Interviewer: How does a small helical protein grip a surface where hydrophobic side chains lie among charged ones?

Designer: It has to cover the greasy parts without stranding polar groups away from water. This target, a bacterial gamma carbonic anhydrase family protein, presents strands bearing isoleucine, methionine, valine and arginine, bordered by loops and a helix. All structures and binding outcomes here are computed predictions, with no laboratory measurement behind them.

Interviewer: The target sequence is: MESDHSINQRLEKYLKQEPTIGEGVYIARSAVVFGAVTLGKQSSVWYNAVLRGDIHEIVVGEGTNIQDNAVLHIADDFGCYIGDYVTVGHSAVVHACRVGDETLVGMGATILDGALVGNQCIIGANALVKQGQEIADGSMAVGSPARVIRKLTDEERAGLKDWATKYVKNAAYCLKHGINVGGPLPTS

The starting minibinder, 68 residues long, is: SNLNEEEYIEAMGELFSFYLEYMKAKKKGKENSEAIQKMMDFFVEQFGLKSKEELIEFMESQFGLMDQ

Backbone model:
């Protein structure tokens, strides 16, 4: 079997793929989505966000929103995996990592290669989750570098989905009314 | 271990809990209630801040992920 460890082999494998777009997905006209990207049903990608699946895959779950100017990218040996009903705040950078279901990634936060962020977490505004850092389910983490400052209560955890559900509704409205509807970028 | 660091982390957890209450009150137009204002006074003193405005700025710099 041919190796895909070289950058050129990865570009040939991933860059030319057509993104997989689920039912009811909203992609704003100015967003950049191309390559090996999967968007789960009712997810949304907002203005000037960049999802670049050129060297590995990006997988975004159902009902997840990727807000304005956010960046999802990957590394040679690690994709970017975002769960269901996740909120990725404005200008967040989510790079070669895994983010669990119903987590809220604060605006301007950066999550680095190999990090594992659990389900129903809050990553504070401008927080920096370090390479390989593990953040357990139900954690509130803030700072650069990020530190868990407490566990979330059951009620707080249950309420995180509501943030994403607001964006599911907003995205559905924009699709219905044809507001700045875009799509994946052409691959040539 | 550093006991001052552990106390800081605990205080930040309490401040986050207050921030959530503050944001709920603000959505209802009740951020100026006596209960909220007394809690702000407490945290201004606890964190050695100069004002409630500085407390709000601090909370938003650390936790500002709501109403985006």
């Amino acid at each position: 079997m041919e190796s895909d460890h070289s950058i050129n082999q990865r570009l040939e494998k991933y860059l030319k793929q057509e993104p997989t777009i689920g039912e009811g997905v909203y992609i704003a006209r100015s967003a950049v989505v191309f390559g090996a990207v999967t968007l789960g049903k009712q997810s949304s990608v907002w203005y000037n966000a960049v999802l670049r699946g050129d060297i590995h895959e990006i997988v975004v779950g159902e009902g997840t929103n990727i807000q304005d100017n956010a960046v999802l990218h990957i590394a040679d040996d690690f994709g970017c995996y975002i769960g269901d009903y996740v909120t990725v705040g404005h200008s967040a950078v989510v790079h070669a990592c895994r983010v669990g279901d119903e987590t809220l990634v604060g605006m301007g936060a950066t999550i680095l290669d190999g990090a594992l962020v659990g389900n129903q977490c809050i990553i504070g505004a401008n927080a920096l989750v370090k390479q390989g850092q593990e953040i357990a389910d139900g954690s509130m983490a803030v700072g650069s570098p990020a530190r868990v400052i407490r566990k979330l209560t059951d009620e707080e955890r249950a309420g995180l989905k509501d943030w994403a559900t607001k964006y599911v509704k907003n995205a559905a409205y924009c699709l219905k009314h044809g507001i700045n509807v875009g799509g994946p970028l052409p691959t040539s | 271990s550093n006991l001052n660091e552990e106390e800081y982390i605990e205080a930040m957890g309490e401040l986050f809990s207050f921030y959530l209450e503050y944001m709920k009150a603000k959505k209802k137009g009740k951020e100026n209630s006596e209960a909220i204002q007394k809690m702000m006074d407490f945290f201004v003193e606890q964190f050695g801040l100069k004002s409630k405005e500085e407390l709000i700025e601090f909370m938003e710099s650390q936790f500002g992920l709501m109403d985006q």

How do they meet?

Designer: The binder's first helix lies along the target's strands, while its third helix and tail cover neighboring hydrophobic residues. Binder Q62 and target A125 share a backbone hydrogen bond.

Interviewer: Binder G13 makes a backbone hydrogen bond to target R150, F16 rests against target M140, R150 and L152, and S61 grazes target A125 and N126. Is G13L/F16E/S61Q better, worse or equivalent?

Designer: Far worse in the prediction, with no reliable placement on the target. Putting charge in a hydrophobic contact and crowding the glycine's position are both plausible causes, but this mutant cannot separate them.

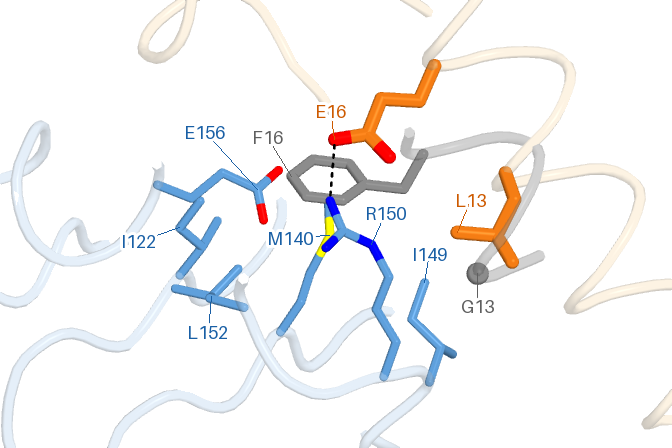
F16E and G13L near target M140, R150 and L152, with old side chains gray, new ones orange and target residues blue. Dashes in these pictures mark polar contacts in a single prediction; only those that persist from model to model count as bonds in the text.

Interviewer: Binder E10 has no lasting contact, S17 hydrogen-bonds to target R150, and L65 nestles against target L104 and I122. True or false: E10K/S17D/L65F weakens binding.

Designer: True, predicted binding falls steeply, and the bound arrangement becomes uncertain. Phenylalanine may fit the leucine's space poorly, though either charge change could contribute.

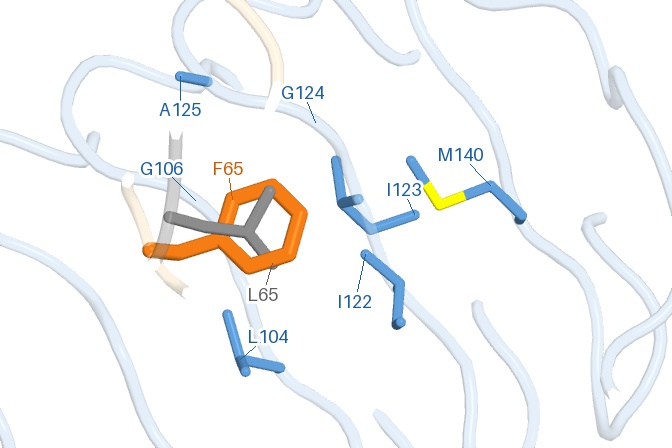
L65F among target L104, I122 and M140.

Interviewer: The binder's terminal Q68 only brushes target Q67, H90 and Y167. Is binding lost with Q68V?

Designer: No, it is predicted to improve. Valine settles against target Y167, probably giving the ring a better nonpolar partner than glutamine does. This mutant becomes the current lead.

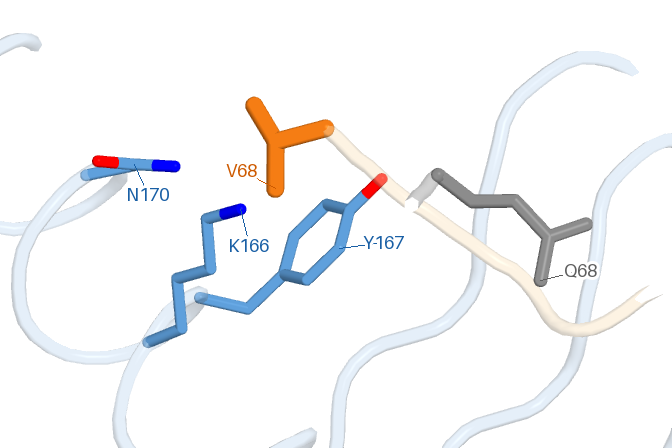
Q68V near target K166, Y167 and N170, with the old binder overlaid on the new pose.

Interviewer: Binder D67 lightly contacts target H90 and W163. Which binds more strongly, D67F or the current lead?

Designer: The current lead, as modelled. Phenylalanine meets target W163, and the tail gains contacts with target M107 and M140. However, binder Q62 loses its backbone bond to target A125, and binder L65 leaves target L104. The rearrangement seems to cost more than it returns.

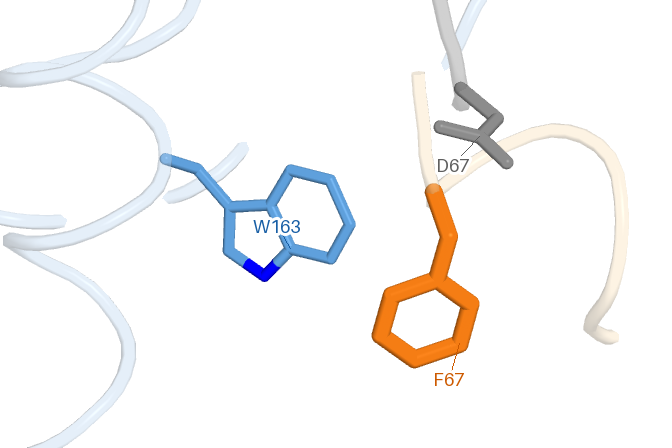
D67F beside target W163, with the old binder overlaid on the new pose.

Interviewer: Binder E34, in the second helix, has no regular target partner. In the tail, M66 now only skims target W163, and D67 skims target H90 and W163. I claim E34P/M66E/D67G binds better. Do you agree?

Designer: I agree, it is expected to, and all three mutations carry forward. Binder G67 makes a backbone hydrogen bond to target H90, E66 grazes target M107, and P34 stays out of the interface. Glycine's flexibility may allow the new bond, but no mutation is isolated here.

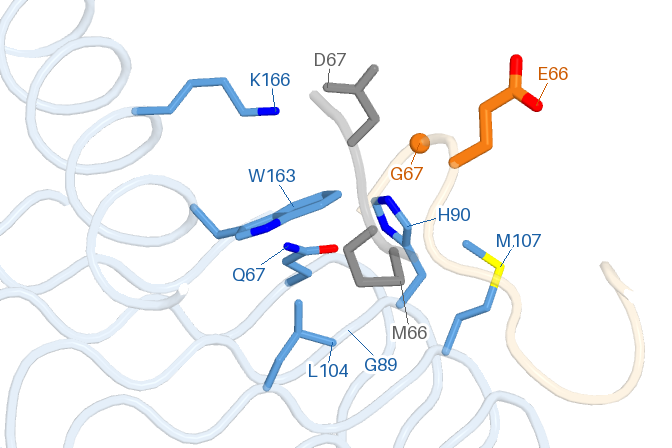
D67G and M66E near target H90, M107 and W163.

Interviewer: Binder M40, in the second helix, and I56, in the third, lack persistent target contacts, while E60 just reaches target A125. Would M40K/I56V/E60D strengthen the grip?

Designer: Yes, computed binding strengthens, making this the current lead. Contacts at these positions are essentially unchanged and do not explain the gain.

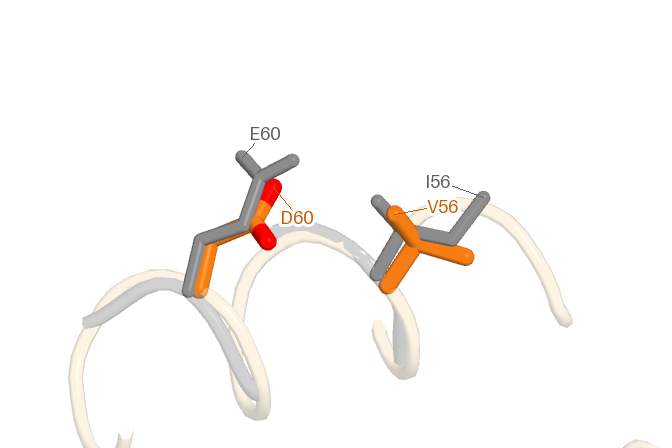
E60D and I56V, with no target residue close enough to draw.

Interviewer: Binder V68 now lies against target L104 and W163, with a backbone hydrogen bond to target K166. How do you evaluate the reversal, V68Q?

Designer: It is a worse binder by prediction. Glutamine contacts target G106, M107 and W163, but the L104 contact and K166 bond are gone. A compact nonpolar residue apparently seats the tail better, so valine stays.

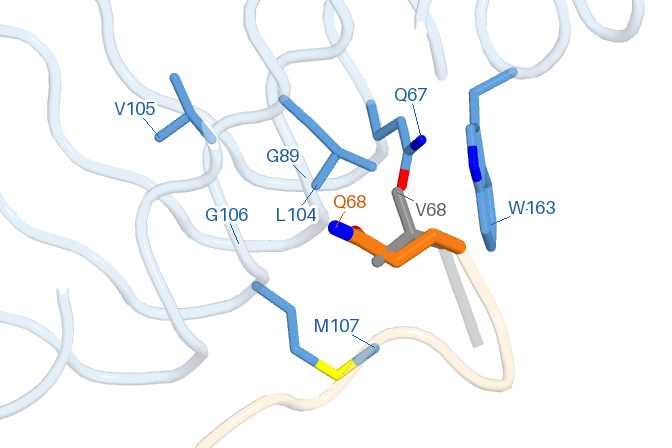
V68Q among target L104, G106, M107 and W163.

Interviewer: In the binder's first helix, M12 leans on target I149. True or false: M12Y makes a weaker binder.

Designer: True, it is predicted to be much weaker. Tyrosine touches both V142 and I149 on the target, so lost contact is not the explanation. Perhaps a rigid ring adapts less well than flexible methionine.

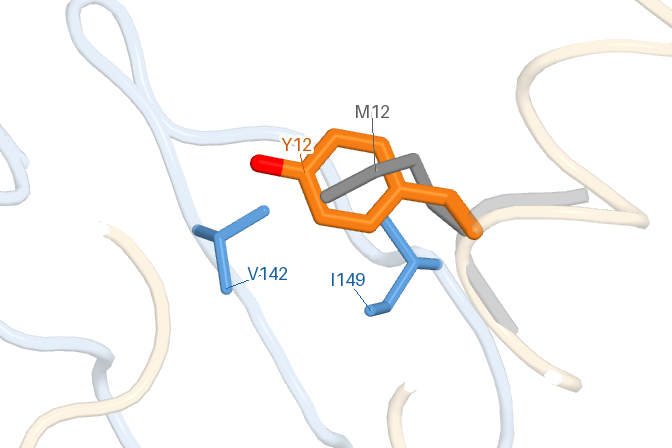
M12Y beside target V142 and I149.

Interviewer: Along that helix, E5 forms a salt bridge with target R147, L20 rests on target E156, and M23 brushes target W163. Is binding lost with E5K/L20F/M23F?

Designer: Yes, modelled binding declines sharply. Binder F20 and F23 meet target E156 and W163 respectively, while K5 puts a positive charge beside target R147. Trading attraction for repulsion probably hurts, although the rings may share the blame.

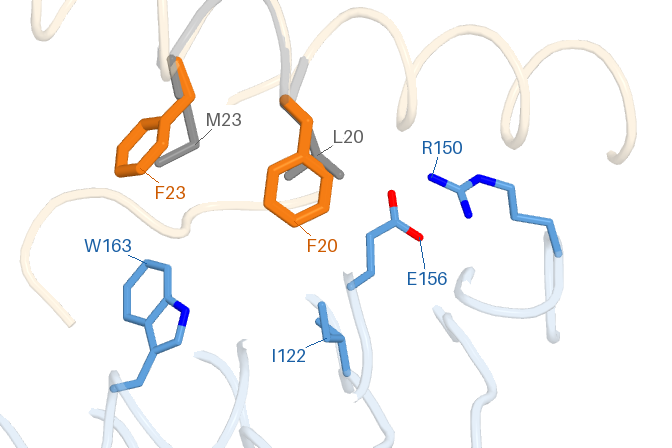
L20F and M23F near target E156 and W163.

Interviewer: Return to binder M12 and its partner, target I149. How does M12W rank against the current lead?

Designer: The current lead is predicted to bind far more strongly. Tryptophan reaches target V142 and I149, and binder Y8 gains contact with target R147. As with tyrosine, extra contact accompanies a poorer result, suggesting that large rings fit badly here.

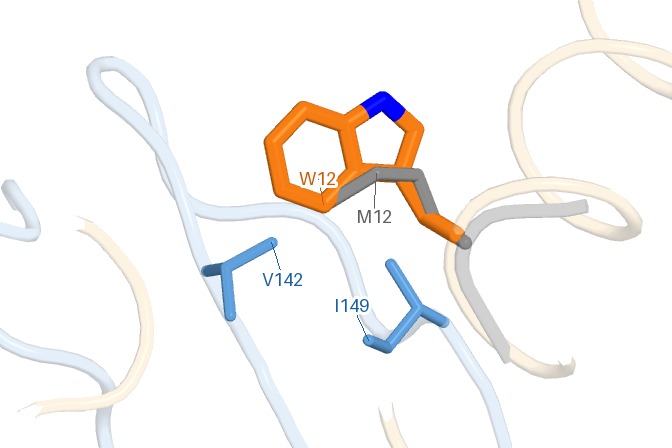
M12W beside target V142 and I149.

Interviewer: F63, in the binder's third helix, covers target M140, V142 and I149. Suppose I claim F63V binds better.

Designer: I disagree; it is computed to bind far worse, and no dependable complex emerges. Valine is probably too short to span that hydrophobic patch, and it also suits helices less well.

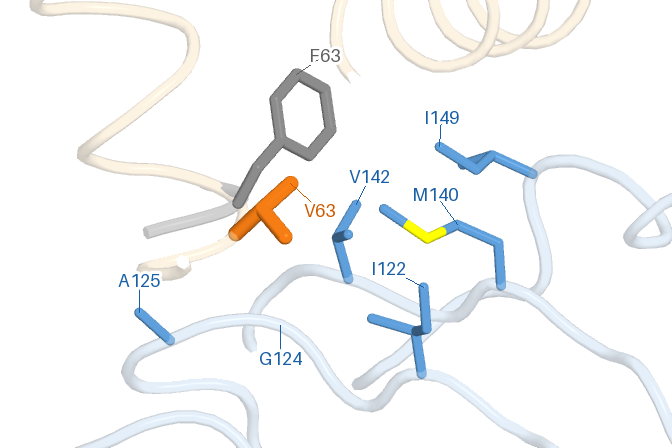
F63V facing target M140, V142 and I149.

Interviewer: Binder I9 sits against target R147 and I149, M23 skims target W163, and G64, starting the tail, grazes target M107 and A125. Would I9S/M23R/G64N tighten the hold?

Designer: No, the predicted grip weakens greatly. Binder S9 hydrogen-bonds to target R147 but gives up I149. Binder R23 lies against target W163, and N64 keeps glycine's glancing contacts. Lost hydrophobic cover is one possible cause, and lost glycine flexibility another.

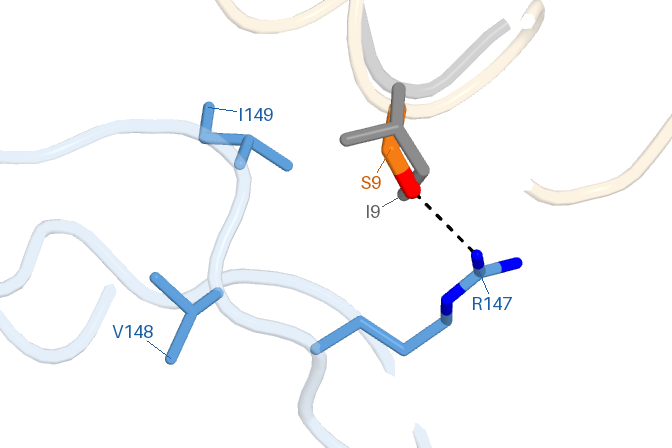
I9S near target R147, V148 and I149.

Interviewer: Binder Y8 brushes target R147, F16 now covers target I122, M140 and R150, and V68 holds target L104, W163 and K166. Is Y8E/F16E/V68L better, worse or equivalent?

Designer: Much worse by prediction, with no trustworthy binding position. Both mutants containing F16E fare this way, which fits a penalty for burying charge, but neither tests it alone.

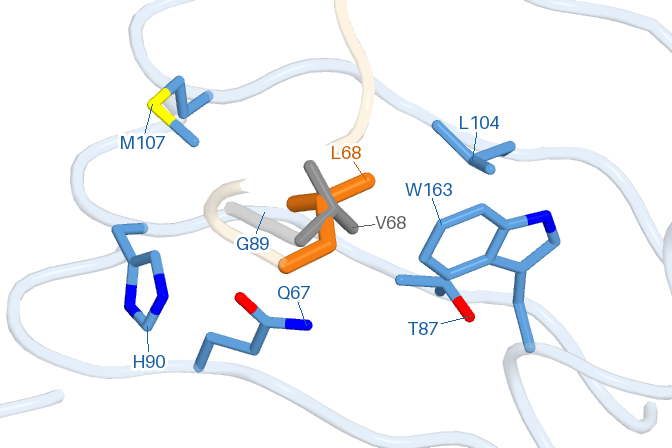
V68L among target H90, L104, M107 and W163.

Interviewer: Binder G13 bonds to target R150, F63 spans target M140, V142 and I149, and L65 contacts target L104, I122 and W163. True or false: G13P/F63L/L65M weakens binding.

Designer: True, expected binding drops a long way, and the binder cannot be placed with confidence. Proline may distort the first helix, while the other mutations reshape hydrophobic contacts.

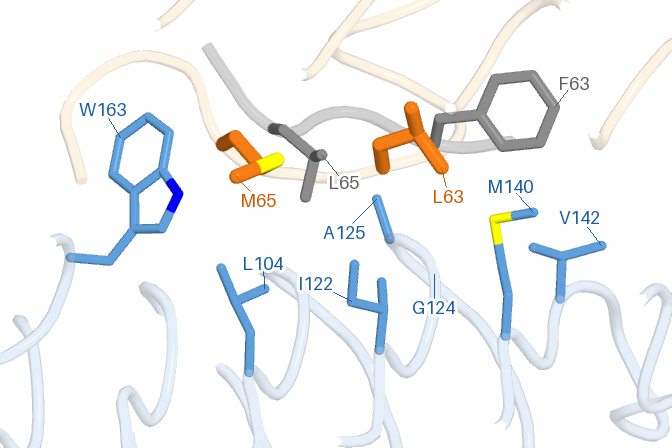
F63L and L65M near target L104, I122, M140 and V142.

Interviewer: Binder S17 hydrogen-bonds to target R150, K30 sits in a loop without a target partner, and G67 bonds through its backbone to target H90. Is binding lost with S17T/K30L/G67Y?

Designer: No, predicted binding is roughly preserved, and the current lead stays. Threonine keeps the R150 bond, presumably through its hydroxyl. Tyrosine keeps the H90 bond and adds contact with target M107, so that bond does not require glycine.

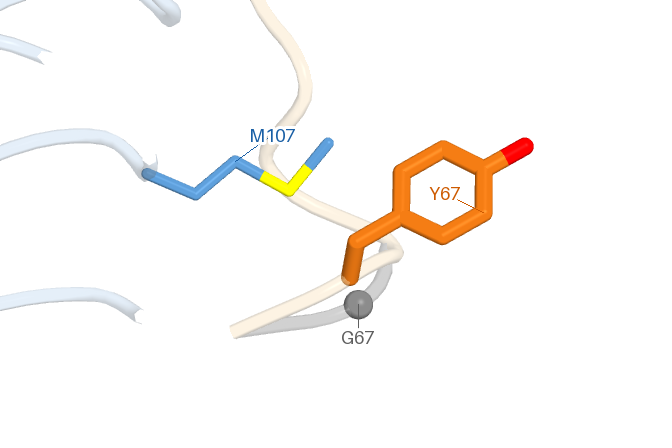
G67Y beside target M107.

Interviewer: Which design is best overall?

Designer: The one carrying E34P/M40K/I56V/E60D/M66E/D67G/Q68V. It is predicted to bind far better than the start, with a confidently modelled interface. Its sequence is: SNLNEEEYIEAMGELFSFYLEYMKAKKKGKENSPAIQKMKDFFVEQFGLKSKEELVEFMDSQFGLEGV

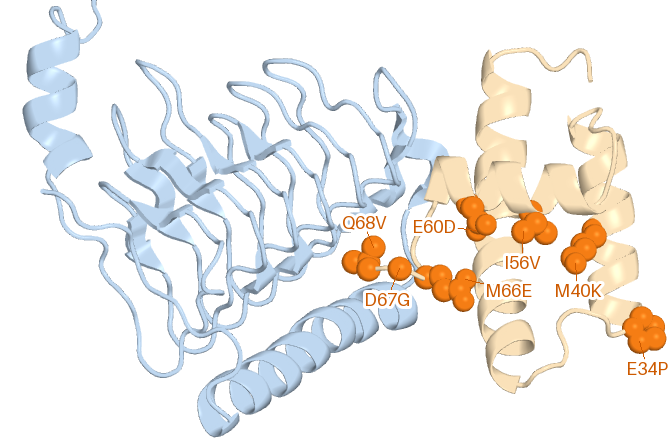
The final complex, with the target pale blue, the binder pale orange and side chains that differ from the start as orange spheres.

Interviewer: What does this target want from a binder?

Designer: The predictions favor a closely fitted hydrophobic center. Single mutations support binder F63 over target M140, V142 and I149, and flexible M12 against target I149. Hydrophobic I9, F16 and L65 on the binder also look worth keeping, though that evidence comes from combined mutations.

Around the center, the favored design pairs acidic binder E5 with target R147, and offers target R150 a glycine at binder position 13 and a small hydroxyl side chain at 17. Binder Q62, G67 and V68 make backbone hydrogen bonds to target A125, H90 and K166 respectively, and valine beats glutamine at the tip.

On the binder, the predictions argue against large rings at 12 and shrinking 63 to valine, and more tentatively against positive charge at 5 or negative charge at 16. They also discourage gaining tail contacts at the expense of an existing backbone bond.